# Substitutions in an antibody Fv directed at an acyl carrier protein

The binder, an antibody Fv, covered a helical face and an adjoining loop of an acyl carrier protein from Actinomycetes, a surface where exposed leucines lay among acidic side chains. All structures were computer models, and the effects on binding were predicted from those models rather than measured.

Target sequence: MTVRDELAALVSAASDGEVSRAEVLAADSLPDIGVTSLTILRLVDAVEDRYGLALDLDADATFLHTLDGLVEHVTARADQR

Starting Fv: VH: QVQLVQSGAEVKKPGSSVKVSCKASGGSFDIITISWVRQAPGQGLEWMGWIILNFGITNYAQKFQGRVIITADESSNTAYMELNSLKSEDTAVYYCAKMRPFFKSLSGPPIIYAPSIWGQGTMVTVSS VL: DIVLTQTPLSLPVSLGDQASISCRSSQSLLHSNGKTYLHWYLQKPGQSPKLLIYKVSIRFSGVPDRFSGSGSGTDFTLKISRVEAEDLGVYFCSQTTEGNVITFGAGTKLELK

Structure prediction before any mutation:
């Protein structure tokens, strides 16, 4: 399972299944498919726990609004180890 | 970058009220929770309460229940803190802070909050 | 209510020293989800508090790695491996467990000599 597949599953779970994994994988923008700000805030805790990261919600956090941004953010930290 | 800008310093008489504003800008989220914390001269930090701007949901510290009113204007991302029946011991710097939510699980509302970004502070002096 | 007791209240140092600040809670801060919501703030002279560390050990954005946090249950420590002039000020621990109540320790003043 790829990082992209894992993140898509986390987004779907954080939406309480209201947005499917398939919809997340196909989307350009998570808000555009109904991913709410509350869902994204829940996702932050899950991503921090799953990948051992610290995410800054008070800086430019627009990377949280796309699956590509999430994937890039997570893989960049893994590559730096 | 999130920034919080507060209204200017106030000098008040005992028995009056003060209303301090806190405008949030530069955030990536439309859900904003603001906490109010005060610091008397030479003293520590004292939490007063918080508000979820989007819903107007508040939580007040027991010490301030009945004296503090925290409100919001969501359209301008501004929170307000009003403290009534002022006494000399209310002389302090009043801070607003944006809260970072934490969650118990992937479902449900936030359960734990922590101040992350703080405003510049507003000095309120209560003197006769 | 949870009381946070910090020691020492004043910590004189020379630049380059290691500094260690303790925060003790009146009851365990371990949440039922296995996490601990104990945070550290720095207030430099004339400035607002700034978040340094959240959830015991996670450094906030822009915080140098010379700052580290540790502890569990009731006992927590903030360490600064090499004190710099910009680190001087008052350090507060804070907790945000159950019931949406926030409390702060009384502070530890890190000061020269």
């Amino acid at each position: 399972m790829t990082v992209r597949d894992e993140l898509a599953a986390l987004v779907s779970a954080a939406s309480d299944g209201e947005v499917s994994r398939a919809e997340v994988l196909a989307a350009d923008s998570l808000p555009d498919i109904g991913v709410t700000s509350l869902t994204i805030l829940r996702l932050v805790d899950a991503v921090e726990d799953r990948y051992g990261l610290a995410l800054d919600l008070d800086a430019d956090a627009t990377f949280l609004h796309t699956l590509d941004g999430l994937v890039e953010h997570v893989t960049a930290r893994a590559d730096q180890r | 970058q999130v920034q919080l800008v507060q209204s200017g310093a106030e000098v008040k008489k005992p028995g009056s009220s003060v209303k301090v504003s806190c405008k949030a800008s530069g955030g990536s989220f439309d859900i904003i929770t603001i906490s109010w914390v005060r610091q008397a001269p030479g003293q520590g930090l004292e939490w007063m309460g918080w508000i979820i701007l989007n819903f107007g949901i508040t939580n007040y510290a027991q010490k301030f229940q009945g004296r503090v009113i925290i409100t919001a204007d969501e359209s301008s991302n501004t929170a307000y803190m009003e403290l009534n029946s002022l006494k000399s011991e209310d002389t302090a710097v009043y801070y607003c802070a944006k809260m970072r939510p934490f969650f118990k699980s992937l479902s449900g509302p936030p359960i734990i909050y922590a101040p992350s970004i703080w405003g510049q502070g507003t000095m309120v002096t209560v003197s006769s | 209510d949870i009381v946070l007791t910090q020691t020492p209240l004043s910590l004189p140092v020379s630049l380059g020293d290691q500094a260690s600040i303790s925060c003790r809670s009146s009851q365990s801060l371990l949440h039922s989800n296995g996490k601990t919501y104990l945070h550290w703030y720095l207030q430099k002279p004339g400035q607002s508090p700034k978040l340094l560390i959240y959830k015991v050990s996670i450094r906030f954005s822009g915080v140098p790695d010379r700052f580290s946090g540790s502890g569990s249950g009731t006992d927590f420590t903030l360490k600064i491996s090499r004190v710099e002039a910009e680190d001087l000020g008052v350090y507060f621990c804070s907790q945000t467990t159950e019931g949406n109540v926030i409390t702060f320790g009384a502070g530890t003043k890190l000061e020269l000599k």

The prefixes H: and L: mark the binder's heavy and light chains, and residues without a prefix belong to the target. Numbering runs sequentially along each chain and follows no antibody scheme.

In the starting model, CDR-H1 and CDR-H3 lay over L38, L41 and L57, while the light chain reached E48, D49, A54 and D56. Each variant was built on the incumbent, the best design up to that point, and compared with it. Substitutions were carried forward only when their variant became the incumbent.

## H:S28F and L:F60H

H:S28 in CDR-H1 rested on A61 and hydrogen-bonded to its backbone, while L:F60 in CDR-L2 grazed D56 and D58. With phenylalanine and histidine in their respective places, the variant was a better predicted binder and became the incumbent. H:F28 spread across D60, A61 and T62, and L:H60 brushed only D56. H:F29 left A61, and L:S61 lost its hydrogen bond to D56. Broader packing on the loop may have helped, but neither substitution was tested alone.

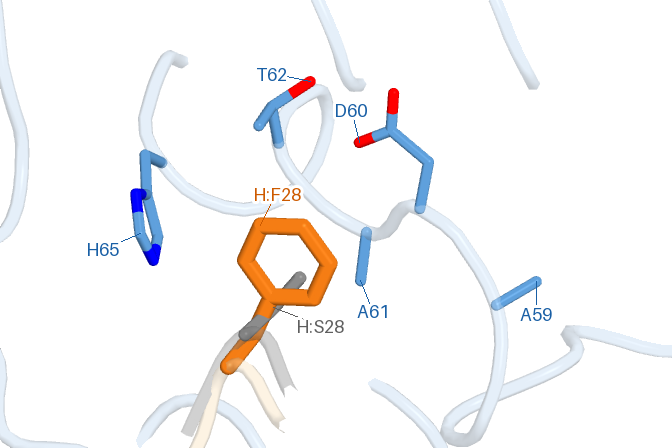
H:S28F beside D60, A61 and T62, with the old side chain in gray, the new one in orange and target residues in blue. In every panel, a dashed line is a polar contact in that particular model; the text goes by what most predictions agree on, which may be fewer bonds.

## H:P101F

Phenylalanine replaced H:P101, a CDR-H3 residue lying against L41. Predicted binding was much weaker. The new ring hardly reached L41, and nearby H:F103 lost its packing on L41 and R42 and its backbone hydrogen bond to D45. New contacts, including H:F102 against R42, did not compensate. Proline probably held the loop in a shape that seated H:F103 on the helix.

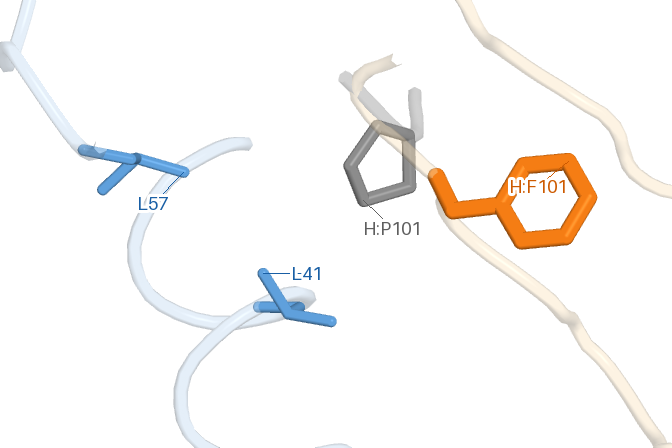
H:P101F with target residues L41 and L57.

## H:F28P

H:F28, which covered D60, A61 and T62, was changed to proline. Predicted affinity fell. H:P28 made no lasting contact with the target. The lost packing may have contributed, as may proline's restricted backbone geometry at this point in CDR-H1.

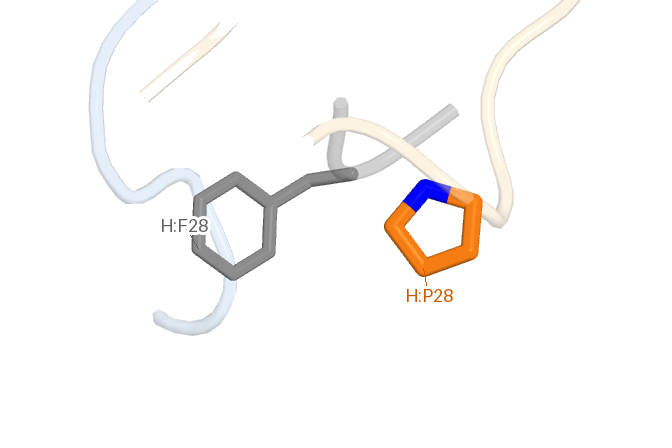
H:F28P, with the old binder laid onto the new pose and no target residue near enough to draw.

## H:G108Y and L:Y54L

Tyrosine replaced H:G108, whose backbone hydrogen-bonded to R42, and leucine replaced the framework residue L:Y54, which both leaned on E48 and hydrogen-bonded to it. The pair was expected to reduce affinity greatly. H:Y108 found no stable partner and L:L54 only skimmed E48 and A54, although L:I58 gained packing on E48 and L53. Both original hydrogen bonds were gone, and this variant could not apportion the loss between the sites.

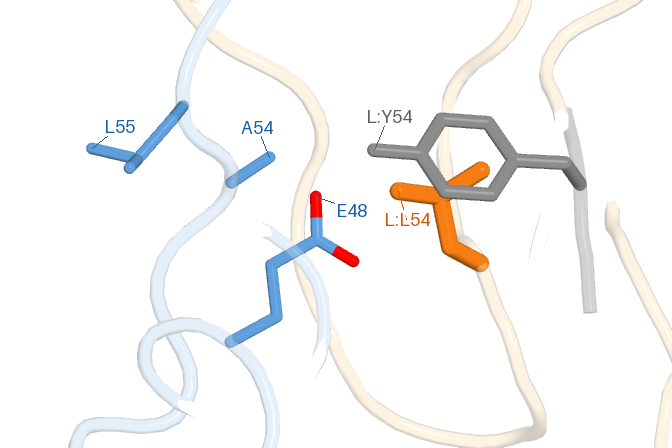
L:Y54L near E48, A54 and L55.

## L:Y54F

This substitution removed only the hydroxyl of L:Y54, the residue hydrogen-bonded to E48. The variant was a far poorer predicted binder. L:F54 packed against E48 and A54 but could not donate a hydrogen bond. Elsewhere, H:L106 left A14 and L:S61 regained its bond to D56. The hydroxyl-to-carboxylate bond therefore appeared important, and its loss could also account for the preceding result.

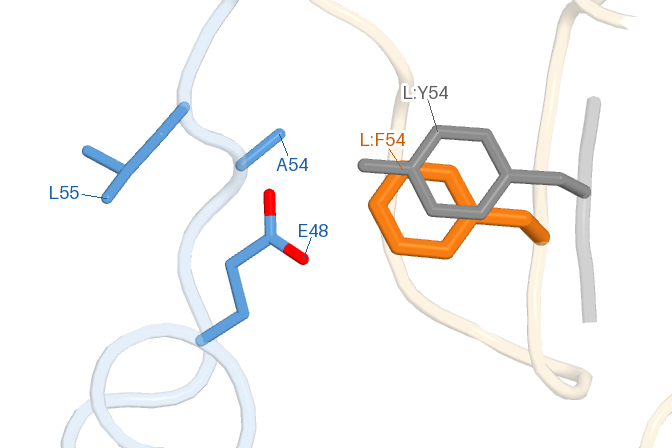
L:Y54F near E48, A54 and L55.

## H:F102K and L:I58Y

H:F102, in marginal contact with D45, became lysine, and L:I58, which sat against A54, became tyrosine. Predicted affinity fell steeply. The Fv could not be placed reliably on the target, so no contacts were available to explain the result or to implicate either substitution.

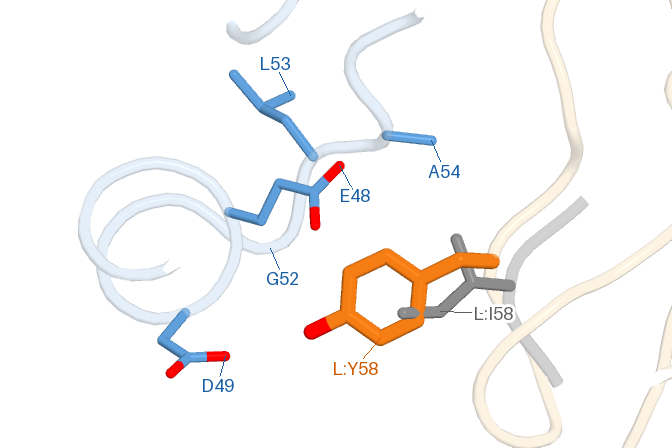
L:I58Y with E48, D49, L53 and A54.

## H:D30Q and L:S61K

Glutamine replaced H:D30, a hydrogen-bond partner of S37, and lysine replaced L:S61, which rested on D56. Predicted binding was much weaker. H:Q30 touched S37 without the hydrogen bond, while L:K61 kept the packing on D56 and added a salt bridge. Either longer side chain may have fitted poorly. An exposed ion pair often gains little, because both charges must give up contact with water.

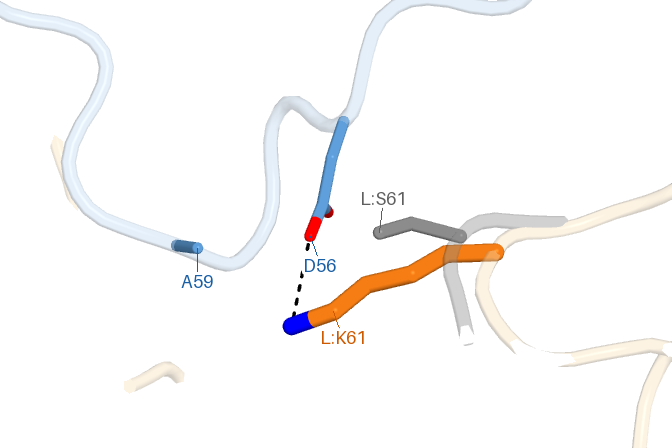
L:S61K beside D56 and A59.

## H:F28S and H:S116G

H:F28, spread over D60, A61 and T62, reverted to serine, and H:S116, hydrogen-bonded to D58, became glycine. Predicted affinity was essentially unchanged, and the incumbent was retained. H:S28 only grazed A61, T62 and H65, as H:G116 did D58. Unless the substitutions offset each other, neither the ring nor that hydrogen bond was essential, which left open a role for L:F60H in the earlier gain.

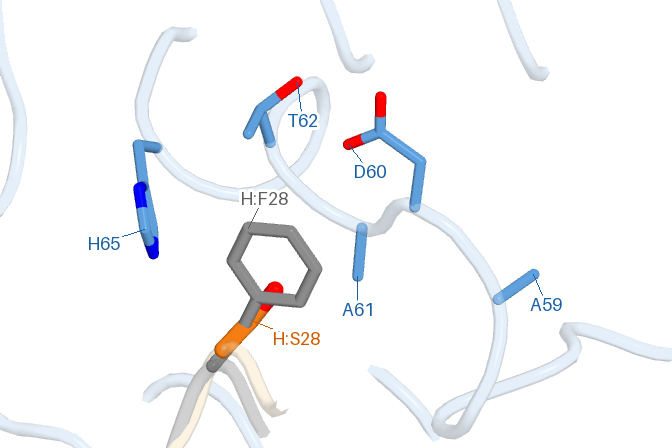
H:F28S with D60, A61, T62 and H65.

## H:D30N

H:D30, hydrogen-bonded to S37, was exchanged for asparagine, its neutral counterpart of similar size. Predicted binding stayed about the same, and the substitution was not kept. H:N30 preserved the bond to S37, suggesting that this site did not require a negative charge.

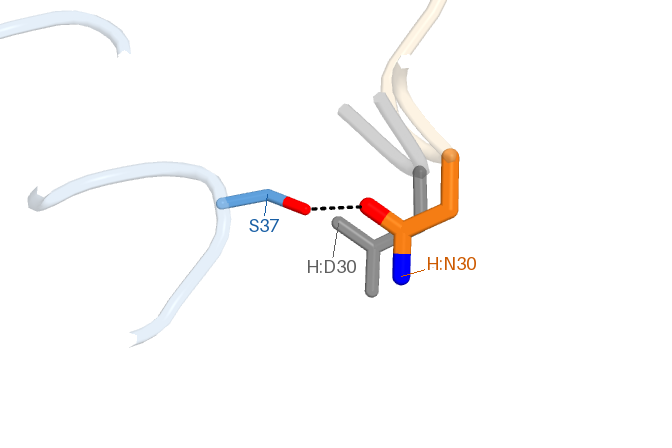
H:D30N next to S37.

## H:P110T and H:I117V

In CDR-H3, threonine replaced H:P110, which scarcely reached L38, and valine replaced H:I117, which lay against D58. Predicted affinity rose, and the variant became the incumbent. H:T110 had no persistent target contact, and the smaller H:V117 still met D58. H:R100 took over from L:K55 as a salt-bridge partner of D45. The benefit may have come from a resettling of the loop, but it could not be assigned to either substitution.

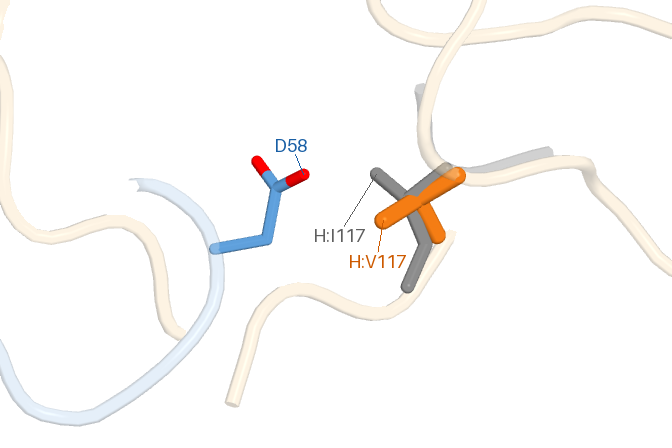
H:I117V next to D58.

## H:F29H and H:F103Y

Histidine replaced H:F29, which nestled against I40, L41 and L57. Tyrosine replaced H:F103, which covered L38, L41, R42 and D45 and made a backbone hydrogen bond to D45. The variant was a much poorer predicted binder. H:H29 disengaged, and H:D30 lost its bond to S37. H:Y103 kept the backbone bond but packed only on L41 and R42. Both substitutions brought polar groups to a largely nonpolar patch, which probably suited it badly.

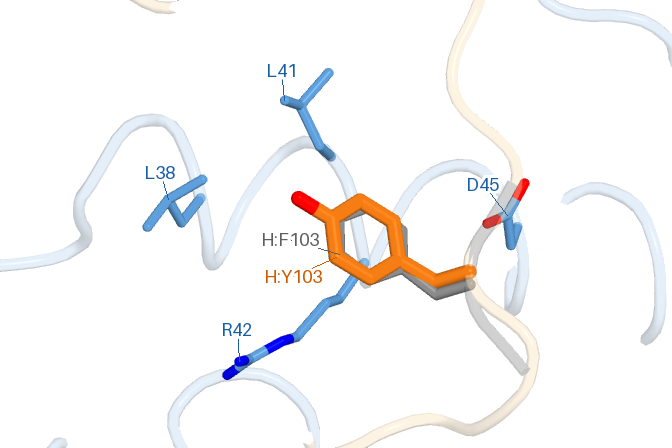
H:F103Y with L38, L41, R42 and D45.

## H:F29G and H:F103L

The same phenylalanines, which shared L41 as a partner, became glycine at H:29 and leucine at H:103. Predicted affinity dropped sharply. H:G29 held no contact, and H:F28 shifted from T62 and H65 toward the vacated I40 and L57. H:L103 still met L38, L41 and R42 but lost D45, and the H:D30 bond to S37 again disappeared. The smaller residues probably covered the patch inadequately, even with a neighbouring ring filling in.

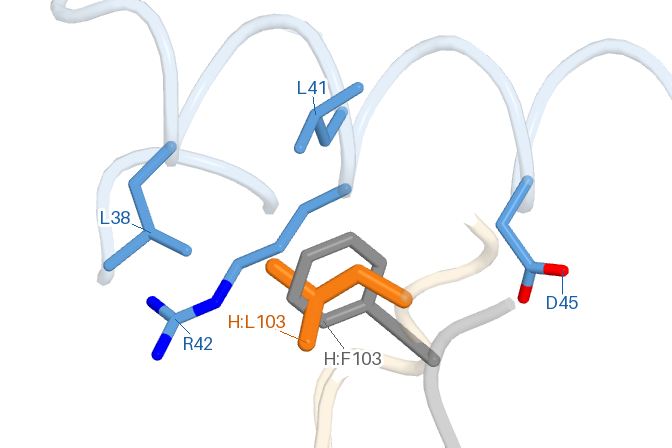
H:F103L with L38, L41, R42 and D45.

## H:F29Y and H:F103W

Both rings on the patch around L41 were enlarged, H:F29 to tyrosine and H:F103 to tryptophan. Predicted binding was far weaker. H:Y29 retained L41 and L57 but not I40, and H:W103 kept the backbone bond to D45 without packing on it. H:F28 moved from T62 to I40 and L64, and H:D30 lost its bond to S37. Aromatic character alone was apparently insufficient at one or both positions.

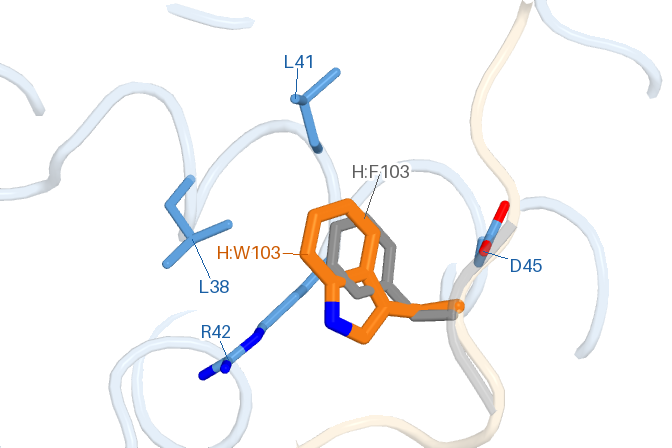
H:F103W with L38, L41, R42 and D45.

## H:F29L and L:S61K

Leucine replaced H:F29 on I40, L41 and L57, and lysine replaced L:S61 on D56. Together they were expected to reduce affinity substantially. H:L29 reached only L41, and L:K61 lay against D56, this time without a salt bridge. Thinner hydrophobic coverage was a plausible cause, but L:S61K had appeared in another large predicted loss and may have contributed.

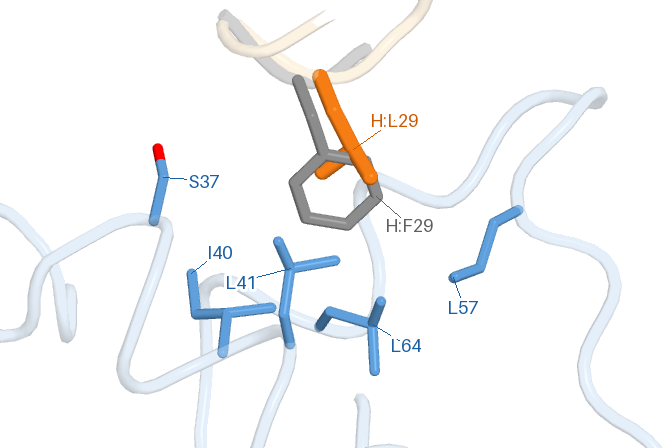
H:F29L among I40, L41, L57 and L64.

## H:F29V and H:S105Y

H:F29, the partner of I40, L41 and L57, became valine, and H:S105, in glancing contact with R42, became tyrosine. The variant was a poorer predicted binder. Neither new side chain engaged the target steadily. Valine was probably too short to reach the surface that phenylalanine had covered, although the contacts did not explain why this loss was milder than in the other H:F29 variants.

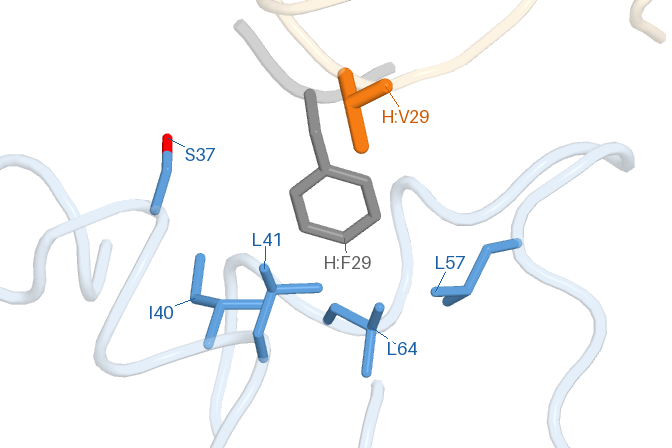
H:F29V among I40, L41, L57 and L64.

## H:G108P

Proline replaced H:G108, the CDR-H3 glycine whose backbone hydrogen-bonded to R42. Predicted binding was stronger, and the variant became the incumbent. H:P108 itself made no steady contact, but H:P101 gained packing on L57, H:L106 on L38 and H:I111 on L41. The R42 bond was lost, as were the contacts of H:F29 with I40, H:D30 with S37 and H:R100 with D45. Proline may have favored a loop shape that pressed nonpolar side chains onto the target's leucines, outweighing those losses.

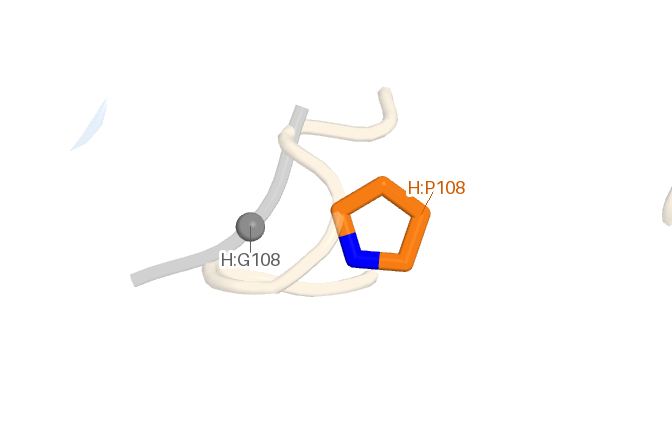
H:G108P, with the old binder laid onto the new pose and no target residue near enough to draw.

## H:R100L

Leucine replaced H:R100, which formed a salt bridge with E48, hydrogen-bonded to the L55 backbone and lay along L57. Predicted affinity fell markedly. H:L100 kept only the L57 packing, and H:F29 lost its own contact with L57. New salt bridges from L:K35 to D45 and L:K55 to E48 did not make up the difference. Arginine probably suited this site because it could engage a carboxylate, a backbone carbonyl and a nonpolar side chain together.

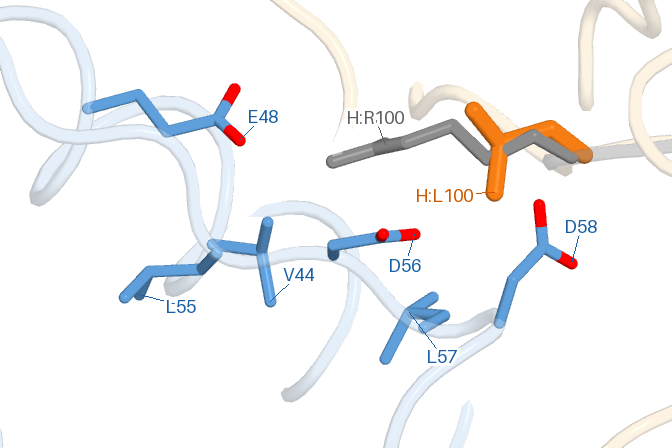
H:R100L with E48, L55 and L57.

## L:S61Y

L:S61, resting against D56, was changed to tyrosine. The substitution was expected to reduce affinity. L:Y61 kept D56 and reached R77, and H:F29 regained I40, but H:R100 lost its bond to the L55 backbone and L:I58 left E48. The bulkier residue may have disturbed the neighbouring interface, consistent with the losses in both variants carrying lysine here.

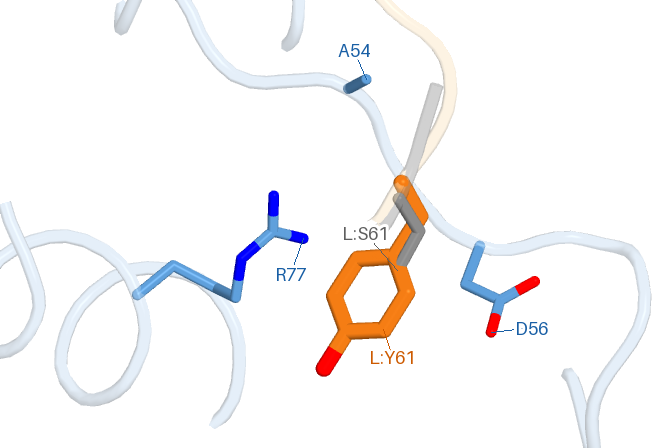
L:S61Y with A54, D56 and R77.

## The final design and what the target wants

The best design overall carried H:S28F, H:G108P, H:P110T, H:I117V and L:F60H. It was a far better predicted binder than the starting Fv, and its interface was modelled with confidence.

Final Fv: VH: QVQLVQSGAEVKKPGSSVKVSCKASGGFFDIITISWVRQAPGQGLEWMGWIILNFGITNYAQKFQGRVIITADESSNTAYMELNSLKSEDTAVYYCAKMRPFFKSLSPPTIIYAPSVWGQGTMVTVSS VL: DIVLTQTPLSLPVSLGDQASISCRSSQSLLHSNGKTYLHWYLQKPGQSPKLLIYKVSIRHSGVPDRFSGSGSGTDFTLKISRVEAEDLGVYFCSQTTEGNVITFGAGTKLELK

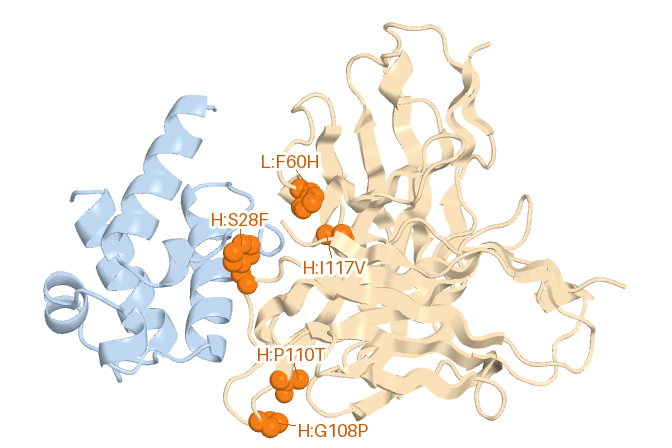
The whole final complex, with the target in pale blue, the binder in pale orange and the side chains that differ from the start as orange spheres.

The predictions favored close nonpolar coverage of L38, L41 and L57, supplied by H:F29, H:P101, H:F103, H:L106 and H:I111. No variant improved on phenylalanine at H:29 or H:103, although neither position was changed alone. The shape of CDR-H3 also appeared to matter: single substitutions favored proline over phenylalanine at H:101 and over glycine at H:108.

Along the acidic surface, the predictions favored well-placed hydrogen-bond donors, above all arginine at H:100 and tyrosine at L:54, both directed at E48. Lysines completed this region in the model, with H:K98 pairing with D58, L:K35 with D49 and L:K55 with D45, but they were not varied. The periphery was more tolerant, accepting asparagine at H:30, and serine at H:28 together with glycine at H:116.

The predictions argued against removing the polar groups that met E48, shrinking, enlarging or adding polarity to the phenylalanine pair, and placing proline at H:28 or a large side chain at L:61. An added contact or salt bridge at the rim did not by itself mean stronger predicted binding.